# Fitting a minibinder to a Planomicrobium NUDIX protein

A tryptophan on an acidic loop marks one side of the binding site on this target, a NUDIX domain-containing protein from Planomicrobium. The binder has 63 residues and three helices. All structures and binding outcomes here come from computed models of the complex, not from measurement.

Target: MYFEKLLSSEEKTEGVGKTVHRTAARAVITRNGKILLVRSARGTYGLPGGGVEEGESYAEALLREVAEETGYINCEVKNKIGVVTERRKDRFEENTYFQMVSHYYLCDLLDDSKASQQPEDYEWEPGTAAVWVEPDQAIRENRVALEQDEGQVFIRRENFVLAEVLCNFDNLRKMKAEI

Starting binder: MRREEKYKIAQEAIKKIKEILDDEEEYEKAKNEIYNMLAEGGVTVKDLIEESKKLLKKLKKKK

Here is the predicted structure of the unmutated complex.
Amino acid sequence: MYFEKLLSSEEKTEGVGKTVHRTAARAVITRNGKILLVRSARGTYGLPGGGVEEGESYAEALLREVAEETGYINCEVKNKIGVVTERRKDRFEENTYFQMVSHYYLCDLLDDSKASQQPEDYEWEPGTAAVWVEPDQAIRENRVALEQDEGQVFIRRENFVLAEVLCNFDNLRKMKAEI
Amino acid sequence: MRREEKYKIAQEAIKKIKEILDDEEEYEKAKNEIYNMLAEGGVTVKDLIEESKKLLKKLKKKK
Repeated sequence: MYFEKLLSSEEKTEGVGKTVHRTAARAVITRNGKILLVRSARGTYGLPGGGVEEGESYAEALLREVAEETGYINCEVKNKIGVVTERRKDRFEENTYFQMVSHYYLCDLLDDSKASQQPEDYEWEPGTAAVWVEPDQAIRENRVALEQDEGQVFIRRENFVLAEVLCNFDNLRKMKAEI
Repeated sequence: MRREEKYKIAQEAIKKIKEILDDEEEYEKAKNEIYNMLAEGGVTVKDLIEESKKLLKKLKKKK
């Protein structure tokens, strides 16, 4: 499987403007009909991942983000399974567009080893947790969250990917079995 | 951790937003913009610093 999606909030053609480009890498990790997601304190679900930092490969960024967001320290990056491009007007700067390209990779946990975490280190994100959840449940809860705050436009991106995972679990299992 | 560093940057930006905005509804909207950037993912530490500065400039211009 390989998905490509453009999510654009532009409804009209504008003149040439500056575009701010962002690149993210995000991990699809499935087990027994569930997917590993990060649930925020606001009840939203997202795939582990984030921006690629200076000097990082996509694989390095994925492993770092998985460890930081889920605690799992033994993760293997496998096949790229999709790309989602988000394009919208920049919220803070006039005559500027925002474009983020999110690269999705199938990843496997090699074991269940987790890093130790100190409670005081987690005060900065109270209520945030990594959870194994069925994709359809996450999609439904994300829709509720989006209705409560429409500014959470990233939910549309994540729900698209969750729907692809849900509909293609058999293909994902075959890809994980390939060496 | 990059994640910890991003959150600390966000908290400092939120404090500065509080200093600029007296209206609770405007403050909550601006605060949620910061949290939405974190939840959206895809910002580096450098990106978050830059975007926070843009937001603060926009808020100061209105005042």

Substitutions are always in the binder, and each step builds on the best design so far.

## Step 1: E4K

Q: E4, in binder helix 1, rests on target W124 near the like-charged D121. Does E4K give firmer predicted binding than the best design so far?

A: No, just as firm, so it is not kept. Lysine forms a salt bridge with D121 but leaves W124, and these effects may cancel.

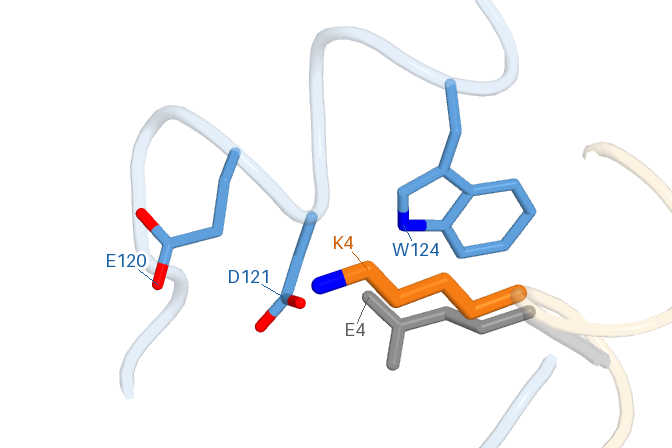
E4K near target D121 and W124, with the old side chain gray, the new one orange and target residues blue. Only one of the repeated predictions is pictured each time, with dashes for its possible hydrogen bonds; the text goes by what most predictions agree on, which may be fewer bonds.

## Step 2: M37Q

Q: M37, in binder helix 2, lies against target F92. Which ranks higher, M37Q or the best design so far?

A: The existing design is predicted to bind more strongly. Glutamine leaves F92 and only grazes target R22, probably giving up useful hydrophobic contact.

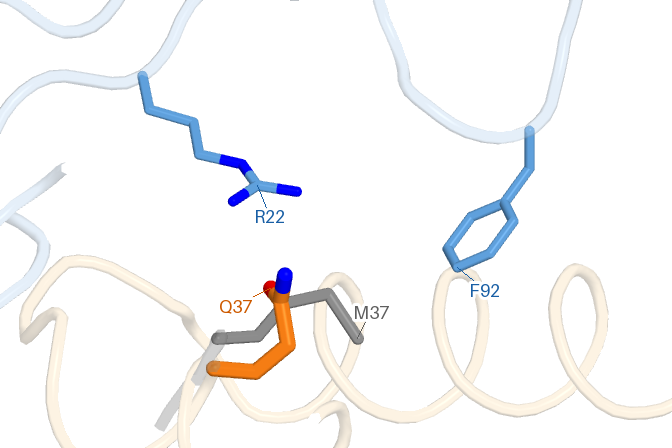
M37Q with target R22 and F92.

## Step 3: E40F + G42H

Q: In binder helix 2, E40 pairs with target R88, touches M100 and F154, and hydrogen-bonds through its backbone to R26 and R157. Binder loop residue G42 skims target A24, R26, G50 and G51. Does E40F + G42H retain, exceed or fall short of the current binding?

A: It is predicted to fall short, with no reliable placement on the target. Lost charge or added bulk could be responsible; this step cannot separate them.

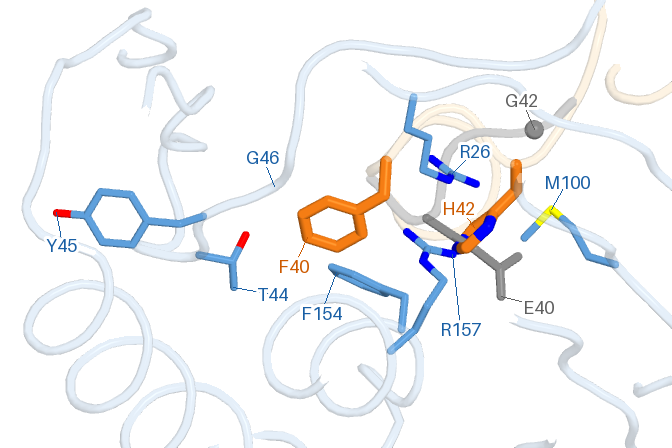
E40F + G42H laid onto the earlier design's pose, near target R26, M100, F154 and R157.

## Step 4: Y7R + D47Y

Q: Y7, in binder helix 1, touches target W124 and hydrogen-bonds to its backbone. D47, in helix 3, forms a salt bridge with target R22. Does Y7R + D47Y hold the target more firmly?

A: No, less firmly in the model. The arginine touches target Y122 and W124, and the new tyrosine meets R22 and F98. The hydrogen bond and salt bridge are gone, but neither substitution can be blamed individually.

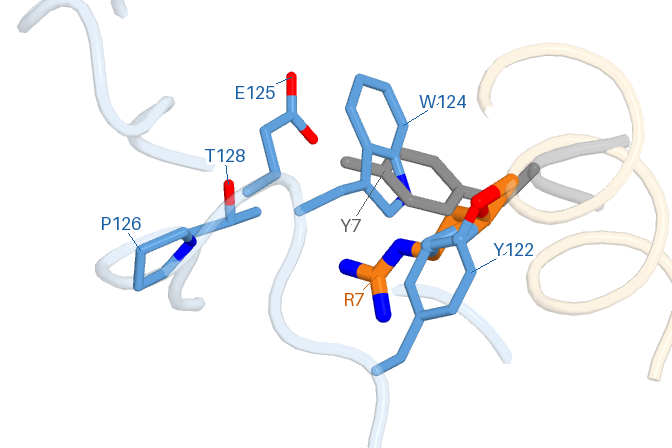
Y7R beside target Y122 and W124.

## Step 5: K58P

Q: K58, in binder helix 3, hydrogen-bonds to the backbone of target R91. How does K58P rank against the best design so far?

A: Its predicted binding is weaker, and its position on the target is uncertain. Proline lacks a backbone NH and probably distorts the helix.

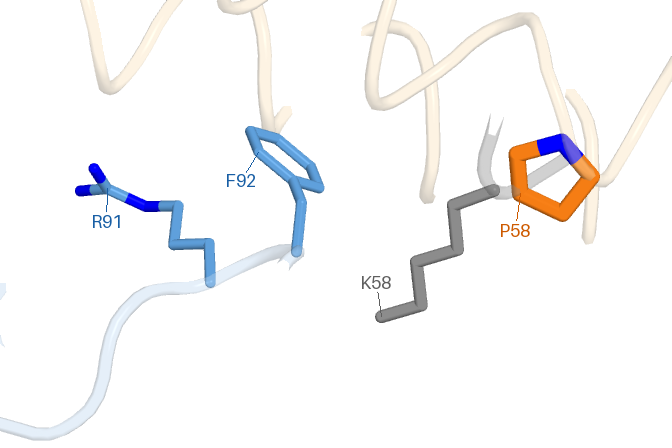
K58P near target R91 and F92.

## Step 6: R2Y

Q: R2, in binder helix 1, touches target E53 and the like-charged R64, while its backbone hydrogen-bonds to E68. Does R2Y match, exceed or fall short of the current binding?

A: It matches it in the prediction and is not kept. Tyrosine preserves these contacts, suggesting that positive charge is optional here.

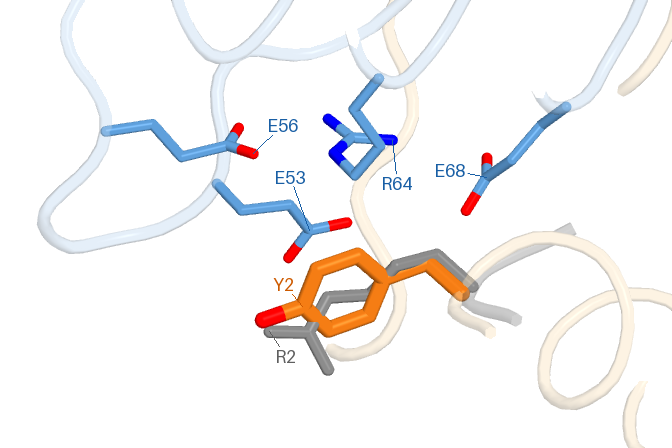
R2Y among target E53, R64 and E68.

## Step 7: K6E

Q: K6, in binder helix 1, forms salt bridges with target E53 and E65. Does K6E make the grip firmer?

A: No, the predicted grip is looser, and no dependable binding arrangement emerges. The target's glutamates probably repel the new acid.

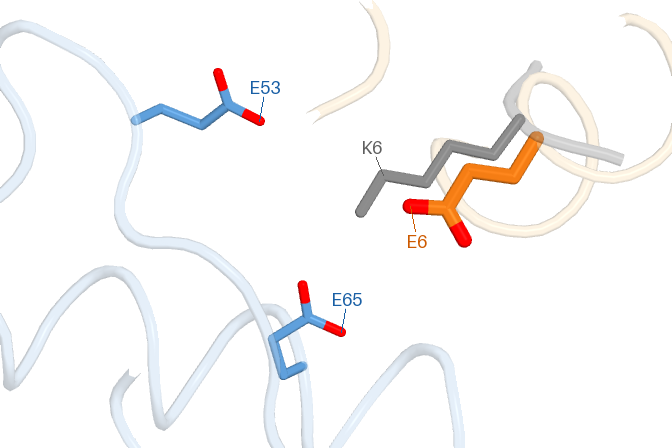
K6E with target E53 and E65.

## Step 8: R3W

Q: R3, in binder helix 1, lies against target E68, E69 and W124 and shares hydrogen bonds with E68. Which binds more strongly, R3W or the best design so far?

A: The existing design, by prediction; the variant cannot be placed with confidence. A broad, neutral ring may suit this acidic patch less well than flexible, positive arginine.

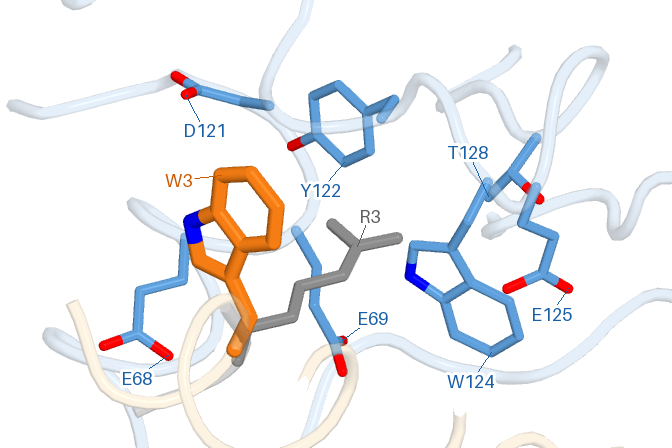
R3W near target E68, E69 and W124.

## Step 9: G42N

Q: The binder's loop glycine, G42, lightly brushes target A24, R26, G50, G51 and M100. Does G42N retain, exceed or fall short of the current binding?

A: Predicted binding falls short, and the modelled arrangement is unreliable. Even a modest side chain may crowd this close approach or disturb the turn.

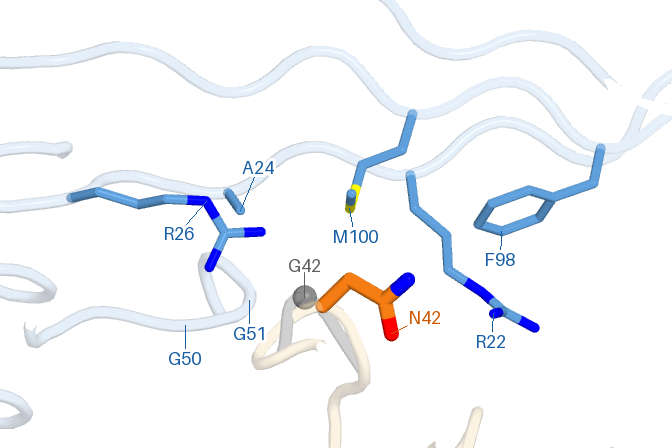
G42N with target A24, R26, G50, G51 and M100.

## Step 10: E51L

Q: E51, in binder helix 3, pairs with target R22 but sits near the like-charged D90. Is the target held more firmly with E51L?

A: No, less firmly in the model. Leucine reaches target F92, which apparently does not make up for the lost salt bridge.

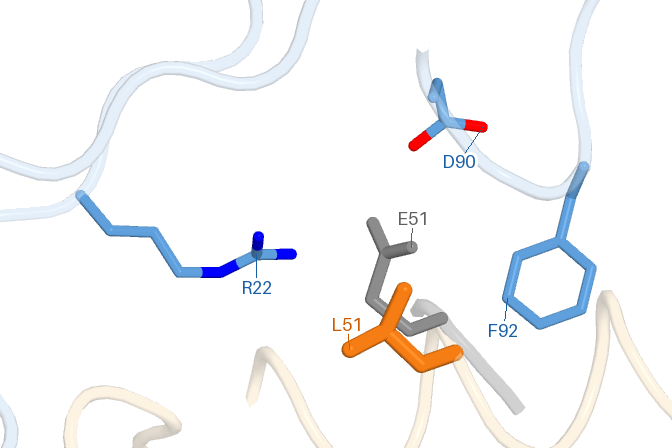
E51L among target R22, D90 and F92.

## Step 11: G42L

Q: Binder G42 also lies near target R22 and T23, making only faint contact. How does the hydrophobic G42L rank against the best design so far?

A: It is predicted to be far weaker and finds no convincing placement. Every replacement tried here loses ground, suggesting that the position needs glycine's small size or backbone freedom.

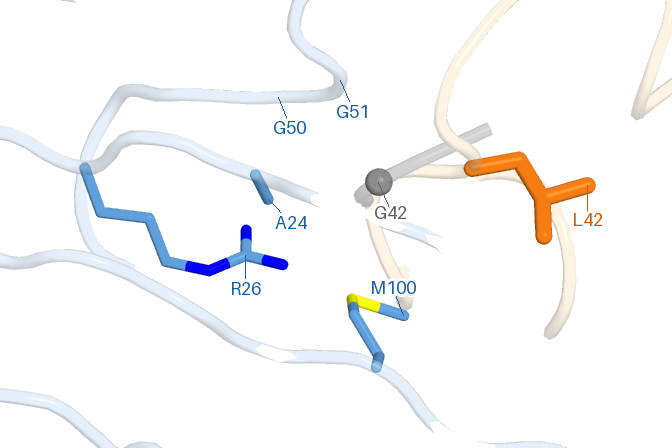
G42L near target A24, R26, G50, G51 and M100.

## Step 12: K58V

Q: Binder K58 reaches from helix 3 to the backbone of target R91. Does K58V keep, exceed or fall short of the current binding?

A: Predicted binding is about level, and lysine stays. Valine trades the hydrogen bond for contact with target F92, so proline's cost more likely came from the backbone.

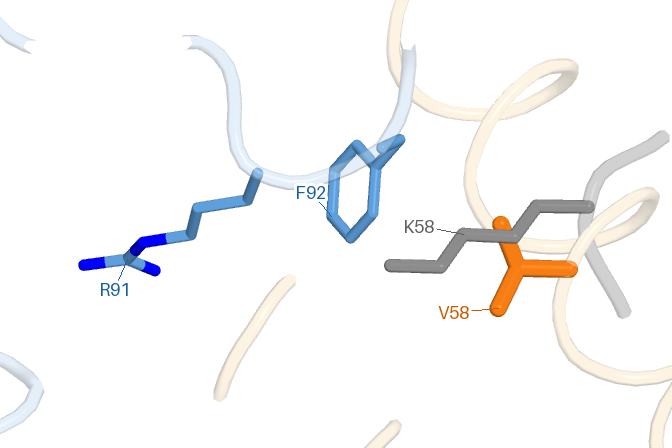
K58V beside target R91 and F92.

## Step 13: V43F

Q: V43, in the binder loop between helices 2 and 3, scarcely reaches target R22 and G51. Does V43F bind more firmly than the best design so far?

A: Yes, more firmly by prediction, and it is carried forward. The ring settles against target F98, probably filling hydrophobic space that valine could not reach.

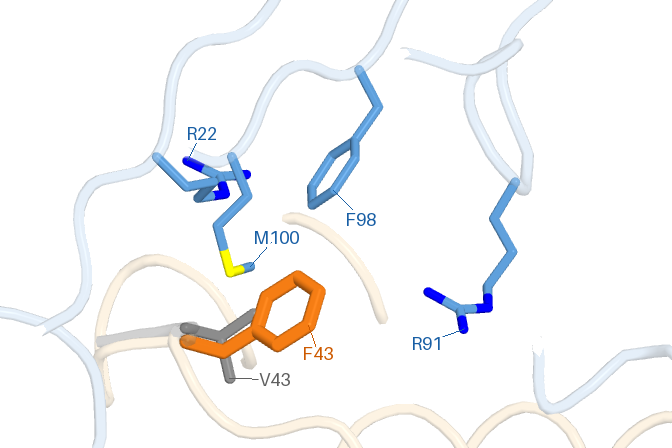
V43F with target R22, F98 and M100.

## Step 14: F43Y

Q: The binder loop's F43 now rests on target F98. Which ranks higher, F43Y or the best design so far?

A: Neither; their predicted binding looks equivalent, and F43 stays. Tyrosine keeps the F98 contact and adds a hydrogen bond to target R91, so the ring seems to matter more than the hydroxyl.

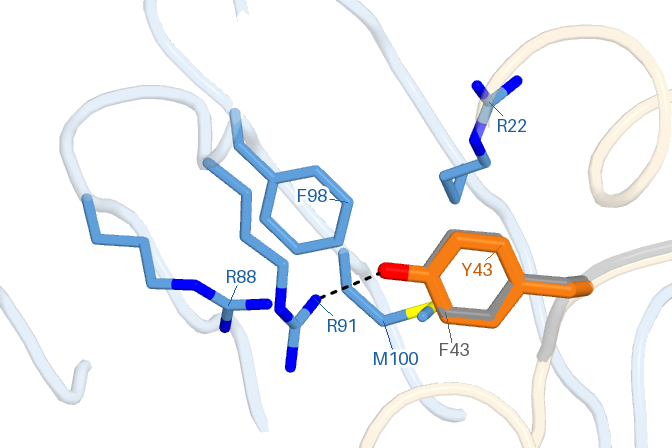
F43Y near target R91 and F98.

## Step 15: E40D + D47T

Q: Binder E40 now pairs with target R88 and R91 and touches F154, while its backbone bonds to R26 and R157. Binder D47 pairs with target R22. Does E40D + D47T retain, exceed or fall short of the current binding?

A: It exceeds it in the prediction, and both substitutions are kept. The shorter acid switches its salt bridges to R26 and R157, preserving the backbone bonds. Threonine touches R22 without a charge pair, and binder G41 gains a backbone hydrogen bond with target G51. The loop may sit more snugly, though neither substitution is tested alone.

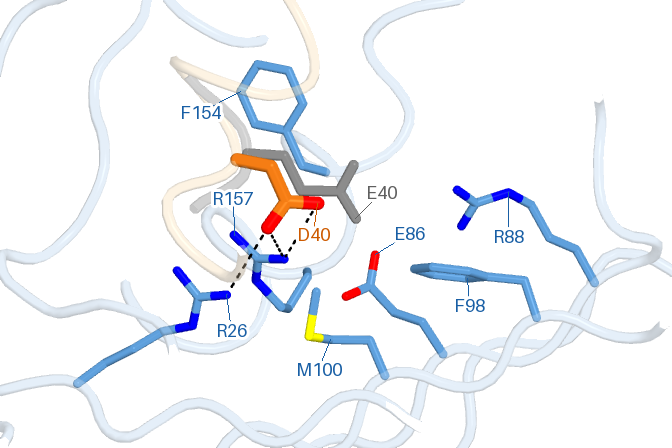
E40D among target R26, R88, F154 and R157.

## Step 16: K54V

Q: K54, in binder helix 3, touches target F92 and pairs with E93, near the like-charged R22. Does K54V give a firmer hold?

A: No, the modelled hold is less firm. Valine still touches F92 and E93, so losing the salt bridge is the likely cost.

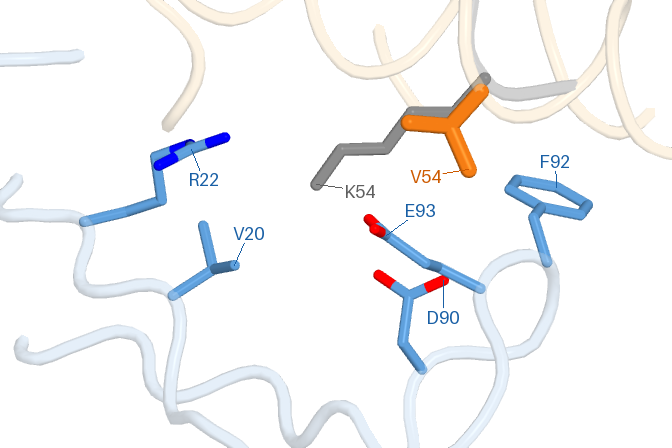
K54V with target R22, F92 and E93.

## Step 17: A39D

Q: A39, in binder helix 2, touches target F154. Which binds more strongly, A39D or the best design so far?

A: The variant is predicted to be stronger and is kept. Aspartate stays against F154 and adds a salt bridge with target R42, which apparently outweighs repulsion from target E125.

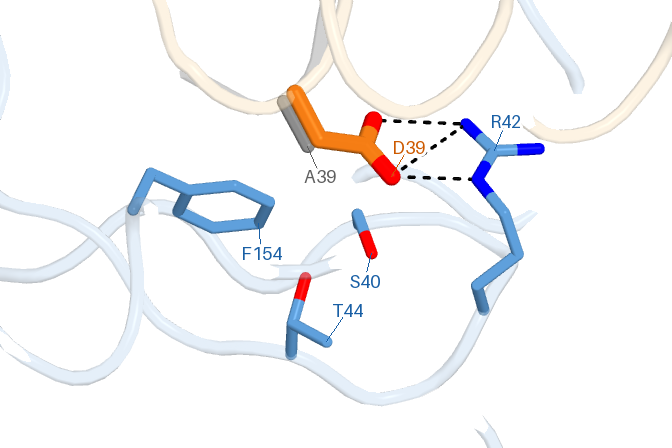
A39D beside target R42 and F154.

## The resulting design

The best design overall carries A39D + E40D + V43F + D47T. Its interface is modelled with confidence, and it is predicted to bind far better than the starting binder.

Final binder: MRREEKYKIAQEAIKKIKEILDDEEEYEKAKNEIYNMLDDGGFTVKTLIEESKKLLKKLKKKK

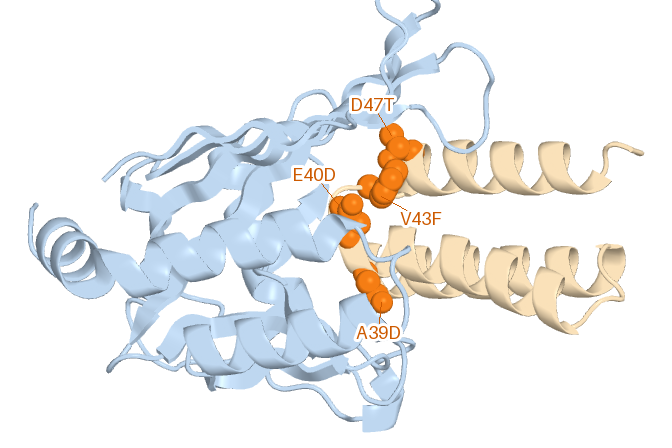
The final complex, with the target pale blue, the binder pale orange and side chains that differ from the start as orange spheres.

## What this target wants

At the end of binder helix 2 and the following loop, the predictions favor aspartate at 39 for target R42, glycine at 42, and an aromatic ring at 43 for target F98. They also favor aspartate at 40, facing target R26 and R157, together with threonine at 47. Hydrophobic methionine does better than glutamine at 37.

In helix 3, they favor glutamate at 51 for target R22 and lysine at 54 for target E93. In helix 1, they favor keeping R3 and K6 near the target's glutamates, while Y7 rests on target W124. Binder positions 2, 4 and 58 tolerate some change.

The predictions argue against a side chain at 42, an acid at 6, tryptophan at 3, proline at 58, and trading the charges at 51 or 54 for hydrophobic contact.